The starting design is a 72-residue helical minibinder that rests its first and fourth helices against the target, Regulator of G protein signaling 10.

Target sequence: MFNRAVSRLSRKRPPSEINDSEGHPSSSHQTLKGTSKWATSLESLLEDPEGVKRFREFLKKEFSEENVLFWLACEEFKKTQGKKQMQEKAKEIYMTFLSSKASSQVNVEGQSRLSETILETPHPLMFQKLQDQIFNLMKYDSYSRFLKSDIFLNHKKCEEQEENSAEAQTAAKRASRIYNT

Starting binder: SLYELLLRFVERVEPYMKSSSEDKRILYEMLKSGNADIEEIEELLRKILRGSSKRNREWIMKKFRKIVEENQ

Modelled complex:
């Protein structure tokens, strides 16, 4: 049960509470990879670059790719340093996703006063309430359809094929050693 | 095709359509025919969306126009 903050930092390897004893208990060592991890939660899907790529493809087909693009832009915005650079990126996000004339407008509420915040007191979490709205929209609407989509299911089949081929190659290699000795 | 894209779009935004089932049926028939006038489809969709909030209606109609512009 990792919280969202730990999920967002998994790529940077936060300091471990325990550095030892990794990989020893066989009964609890199941690593979720690929589509199995994506099916665990939307949080897990969005932590994986391949997952994001496939989810974007799906959302584009459903006319809602702007939702994940906005979410990603907000995540990147949180890393911005310096008031001037933050103002520039915040204006870009606003004009792309939030303005009434935005080319990729997301359907969110409560964006009043963002223009004032951009000019006066920009901060890394200024989009957080809107980002949470979009996350929840994707979580309770698009995500379940993604897990039933051809994009997801075809990728899962490819993963299973690769695993089966690796197992078959290992078995064939072991059997070949017996006959060639 | 444009009509296949618009049909998929209308299906995705159907939860916002609180108008009569007759207008929705006509909208789907126009889209499935593949030869209805796009402006008439737009007008009917806008009529159907009068039952939803102004925000949702404007957001949906903007996406409708973007689909038409990008695929013509």
């Amino acid at each position: 049960m990792f919280n969202r903050a730990v999920s967002r930092l998994s790529r940077k390897r936060p300091p471990s509470e325990i550095n030892d004893s990794e990989g020893h208990p066989s009964s609890s060592h199941q690593t979720l990879k690929g589509t199995s991890k994506w099916a665990t939660s939307l949080e897990s899907l969005l932590e994986d670059p391949e997952g994001v790529k496939r989810f974007r493809e799906f959302l584009k087909k459903e006319f809602s790719e702007e939702n994940v693009l906005f979410w990603l832009a907000c995540e990147e915005f949180k890393k911005t340093q310096g008031k001037k650079q933050m103002q520039e990126k915040a204006k870009e996000i606003y004009m792309t996703f939030l303005s009434s004339k935005a080319s990729s407008q997301v359907n969110v509420e409560g964006q009043s006063r963002l223009s004032e915040t951009i000019l006066e007191t920009p901060h890394p979490l200024m989009f957080q309430k809107l980002q949470d709205q979009i996350f929840n929209l994707m979580k309770y609407d698009s995500y379940s359809r993604f897990l039933k989509s051809d994009i997801f299911l075809n990728h899962k089949k490819c993963e299973e094929q690769e695993e089966n081929s690796a197992e078959a190659q290992t078995a064939a290699k072991r059997a070949s050693r017996i006959y060639n000795t | 095709s444009l009509y296949e894209l618009l049909l998929r779009f209308v299906e995705r935004v159907e939860p916002y359509m609180k108008s009569s089932s007759e207008d929705k049926r006509i909208l789907y028939e126009m889209l499935k025919s593949g030869n209805a006038d796009i402006e008439e489809i737009e007008e009917l969709l806008r009529k159907i969306l009068r039952g939803s909030s102004k925000r949702n209606r404007e957001w949906i109609m903007k996406k409708f126009r973007k689909i038409v512009e990008e695929n013509q």

Binder residues Leu5, Arg8, Phe9, Lys63 and Ile67 gather around Phe63, on a target loop. Helix 4 also follows the target loop from Ser100 to Glu109, mostly through hydrogen bonds. All structures here are predicted, and every binding outcome is computed from them rather than measured. Each variant is made from the current lead, initially this design.

Pro15Arg and Glu58Asp alter residues in helices 1 and 4 that have no lasting target contact. Predicted target engagement is comparable to the current lead's, and neither edit is kept. Arg15 forms a salt bridge with target Asp141 while Asp58 stays free, so an added charge pair brings no evident net gain.

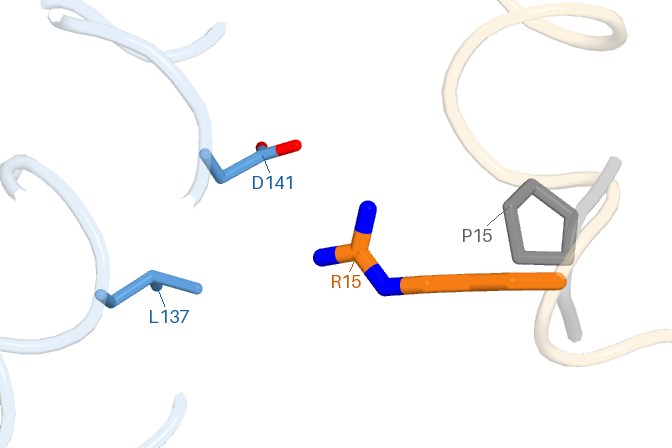
Pro15Arg, with the old side chain gray, the new one orange, and target Leu137 and Asp141 blue. Dashes in these pictures mark polar contacts in a single prediction; the text follows the consensus of the predictions, so the two can differ.

Arg8Phe, Phe9Glu, Arg12His and Asn56Ser come together. Arg8 and Phe9 lie against target Phe63, Arg12 pairs with target Glu62 and Asp141, and Asn56 hydrogen-bonds to target Asn107. With the current lead as baseline, predicted affinity falls sharply. No reliable pose emerges; a carboxylate beside the target's aromatic ring is one plausible cause.

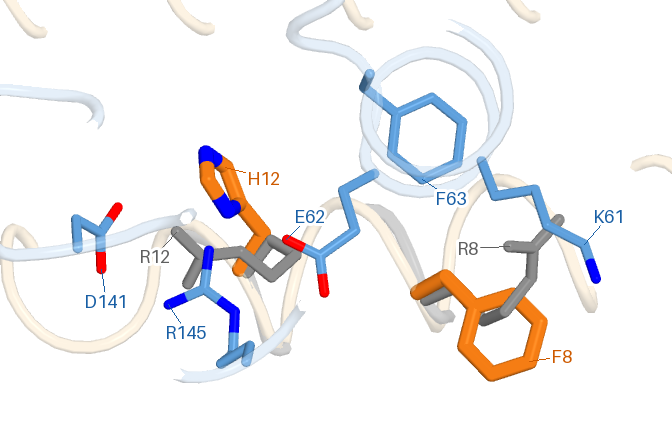
Arg12His and Arg8Phe laid onto the earlier pose, near target Lys61, Glu62, Phe63 and Asp141.

Tyr16Ser changes a helix 1 residue without steady contacts, and Arg55Tyr a helix 4 residue resting on target Glu109. The pair is predicted to weaken binding greatly. The binder shifts, Tyr55 only grazes target Asn107, and Arg8 loses its hydrogen bond to the target's Lys61 backbone. Either edit could be responsible.

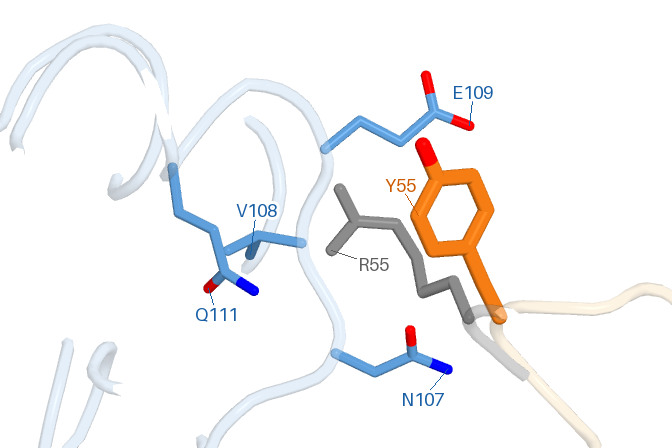
Arg55Tyr with target Asn107, Val108, Glu109 and Gln111.

Phe9Tyr adds a hydroxyl to a ring touching target Phe63, while Arg55Val shortens the side chain on target Glu109. This variant should bind far less tightly than the current lead. It cannot be placed confidently, perhaps because the hydroxyl is costly to bury or valine suits the helix poorly.

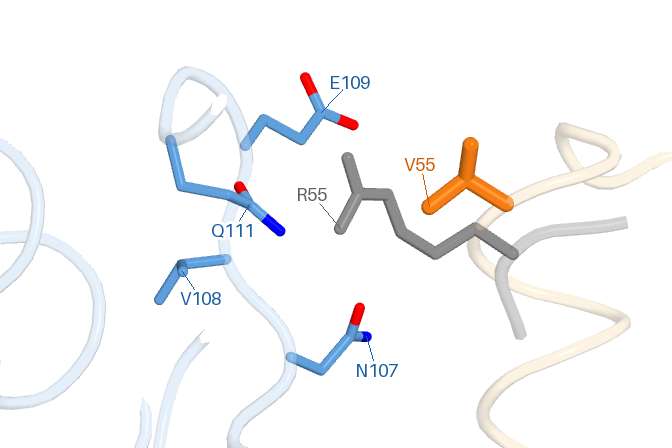
Arg55Val with target Asn107, Val108, Glu109 and Gln111.

Arg8Met and Lys63Leu replace residues that flank target Phe63 and hydrogen-bond to target backbone; Lys63 also pairs with target Glu66. The predicted binding outlook is strongly negative. No dependable pose is found, suggesting that hydrocarbon bulk cannot replace one or both charged tips.

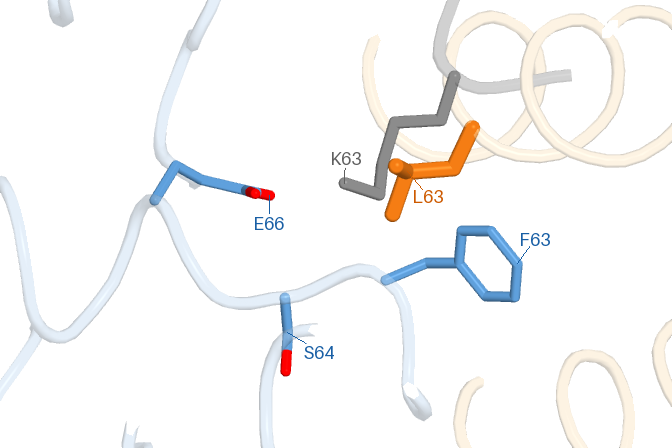
Lys63Leu beside target Phe63, Ser64 and Glu66.

Arg8Asp changes the residue bonded to the target's Lys61 backbone, and Trp59Tyr the ring that bonds to its Gln105 backbone and covers its Asn107. Modelled engagement is reduced relative to the current lead. Asp8 still touches target Phe63, and Tyr59 reaches target Glu66, Val106 and Asn107. However, the backbone bonds disappear, as does Lys62's bond to target Gln105, which may explain the decline.

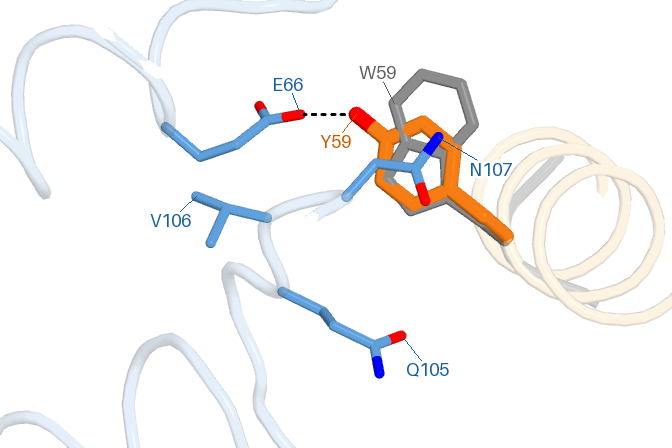
Trp59Tyr among target Glu66, Gln105, Val106 and Asn107.

Arg12Met replaces the partner of target Glu62 and Asp141, and Lys62Gly that of target Ser100 and Gln105. Against the current lead, the edits lower predicted affinity. Met12 lies against target Glu62 and Phe63 without salt bridges, and Gly62 makes no steady contact. Packing apparently does not repay the lost polar interactions.

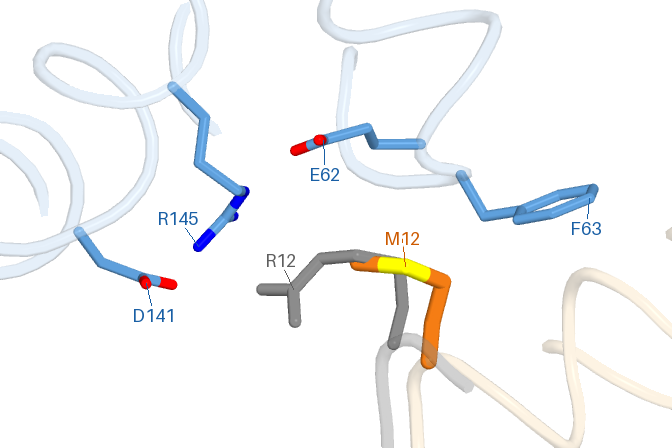
Arg12Met with target Glu62, Phe63, Asp141 and Arg145.

Ser19Gly alters a binder loop residue with no regular target partner, and Asn56Asp the amide bonded to target Asn107. Binding is predicted to be essentially unchanged, so the current lead stays. Asp56 keeps the hydrogen bond, probably because its carboxylate also serves as an acceptor.

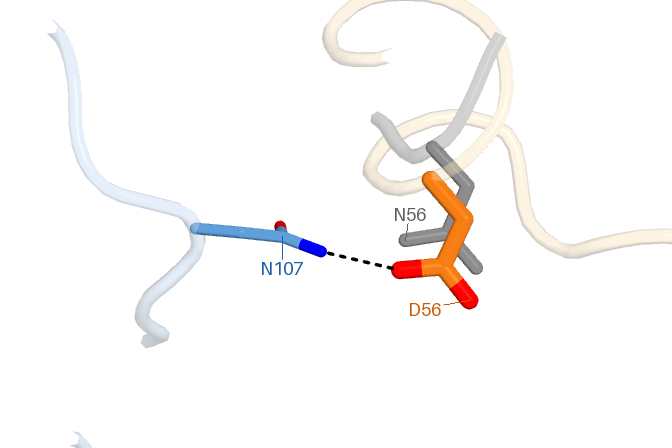
Asn56Asp beside target Asn107.

Leu5Ile and Ile67Val reshape aliphatic residues that meet target Phe63 from helices 1 and 4. The variant is expected to bind more tightly and becomes the current lead. Both new side chains still touch the ring, although Lys62 loses its bond to target Gln105. A snugger fit is possible, but the contacts do not explain the gain.

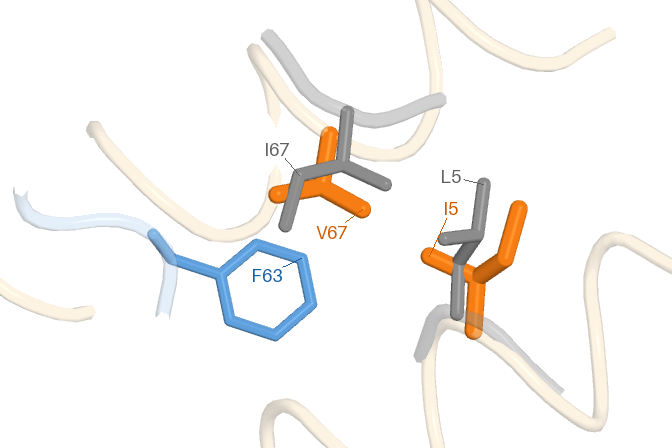
Ile67Val and Leu5Ile around target Phe63.

Phe9Ala trims a ring lying against target Phe63, and Lys62Phe replaces the amine bonded to the target backbone at Ser100 and Ala102. The computed outlook is strongly unfavorable. Neither new residue holds a contact, Ile5 leaves target Phe63, and Arg55 loses its links to target Asn107 and Glu109. New contacts elsewhere, including Tyr16 on target Leu137, seem unable to compensate.

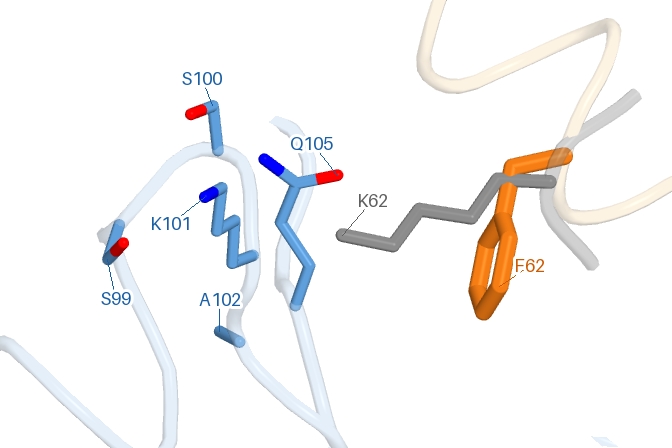
Lys62Phe near target Ser100, Ala102 and Gln105.

Arg12His changes a residue now touching target Glu62, Phe63 and Arg145, while Arg55Glu reverses the charge of one bonded to target Asn107 and Glu109. Predicted engagement drops far below the current lead's. The pose is uncertain, though repulsion between Glu55 and target Glu109 could contribute.

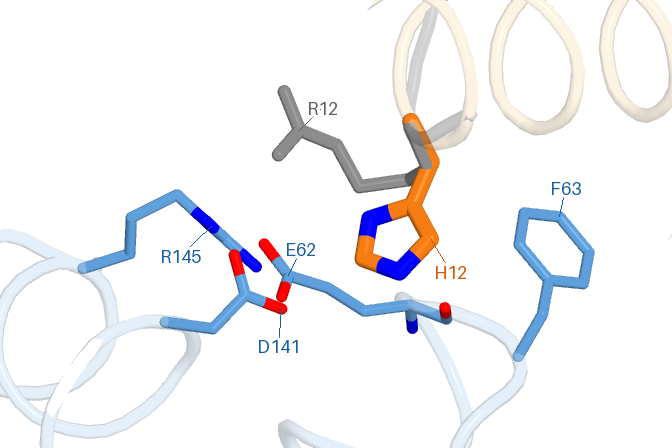
Arg12His laid onto the earlier pose, with target Glu62, Phe63, Asp141 and Arg145.

Arg12Asp, Arg55Leu, Asn56Thr and Trp59Gln alter the neighbor of target Glu62 and the helix 4 group holding target Gln105, Asn107 and Glu109. Relative to the current lead, they greatly lower modelled affinity. No trustworthy pose results, possibly because both contact helices are disturbed at once.

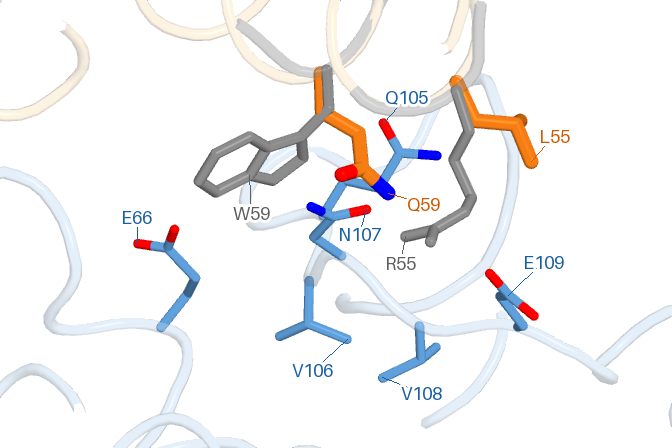
Arg55Leu and Trp59Gln laid onto the earlier pose, near target Gln105, Asn107 and Glu109.

Arg55Phe and Asn56Phe replace residues hydrogen-bonded to target Asn107, the former also paired with target Glu109. Binding is predicted to stay about level, and the edits are not kept. Phe55 rests on target Gln105 and Asn107, while Phe56 finds no steady partner. Trp59 and Lys62 gain contacts with target Gln105, and Lys66 with target Ser104, perhaps offsetting the lost bonds.

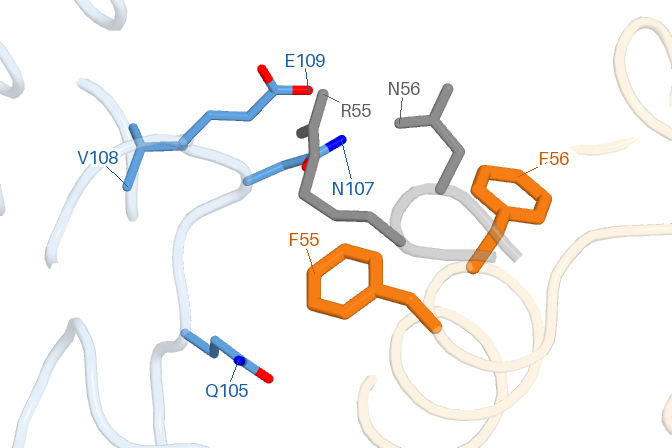
Arg55Phe and Asn56Phe with target Gln105, Asn107, Val108 and Glu109.

Arg12Tyr and Lys63Val change residues around target Phe63, while Asn56Thr and Trp59Tyr change those at target Asn107. The variant is expected to bind less tightly than the current lead. It settles on a different surface, involving target Lys78, His123, Pro124, Leu125 and Gln128, presumably because too much of its original grip is gone.

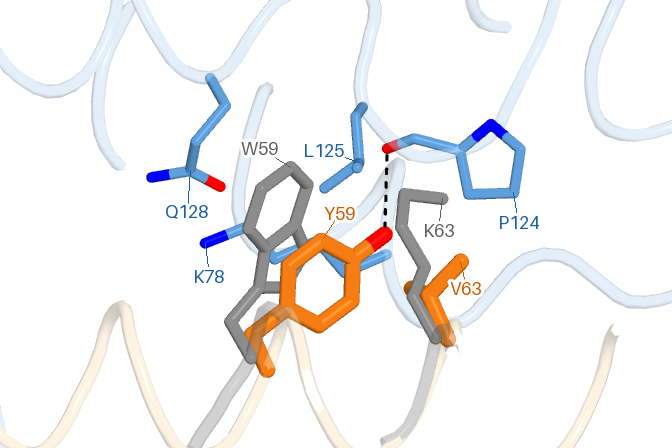
Trp59Tyr and Lys63Val, with the old binder laid onto the new pose, near target Lys78, Pro124, Leu125 and Gln128.

Pro15Arg returns, now with Ile60Val in helix 4; neither old residue contacts the target steadily. The predicted outlook is positive, and this variant becomes the current lead. Arg15 only brushes target Leu137 and Val60 stays out of contact, but Tyr16, Arg55 and Trp59 gain contacts with target Asn107, Val108 and Gln105, respectively. Since the earlier Pro15Arg variant was neutral, the benefit may be indirect and depend on the accompanying residues.

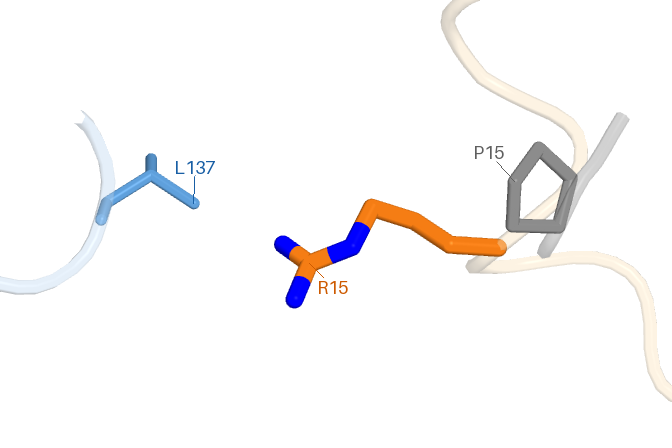
Pro15Arg beside target Leu137.

Val13Gln in helix 1, Ser19Gly in a loop and Glu29Arg in helix 2 change residues without steady contacts, while Asn56Ser shortens a partner of target Asn107. Modelled engagement improves over the current lead, and all four edits are kept. Ser56 retains the hydrogen bond, the other three remain uninvolved, and Lys62 regains its bond to target Gln105. No single edit can be credited.

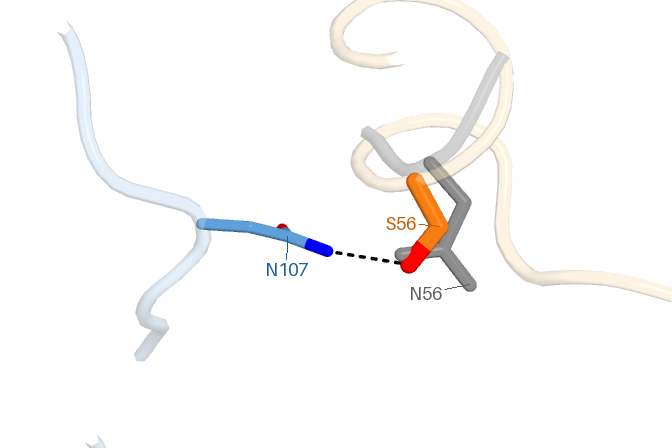
Asn56Ser beside target Asn107.

This variant is the best overall, with a confidently modelled interface and far better predicted binding than the start. It carries Leu5Ile, Val13Gln, Pro15Arg, Ser19Gly, Glu29Arg, Asn56Ser, Ile60Val and Ile67Val.

Final binder: SLYEILLRFVERQERYMKGSSEDKRILYRMLKSGNADIEEIEELLRKILRGSSKRSREWVMKKFRKVVEENQ

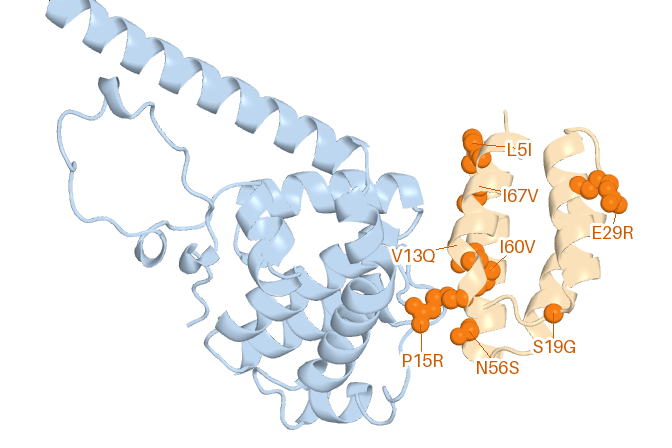
The whole final complex, with the target pale blue, the binder pale orange, and side chains that differ from the start as orange spheres.

The predictions favor a binder that surrounds target Phe63 with branched aliphatic residues at positions 5 and 67, phenylalanine at 9, and long basic side chains at 8 and 63, the latter pairing with target Glu66. Further along helix 1, the best design sets Arg12 against target Glu62, pairs Arg15 with target Asp141, and bonds Tyr16 to target Asn107.

Along the target's Ser100 to Glu109 loop, they favor tryptophan at 59 and lysines at 62 and 66 to bond with exposed backbone, plus a small polar residue at 56. Arginine at 55 suits target Glu109, although phenylalanines at 55 and 56 together are tolerated. They argue against replacing Phe9 or Trp59, or removing the positive charge at 8, 12, 62 or 63, though each of these cautions rests on variants with several edits.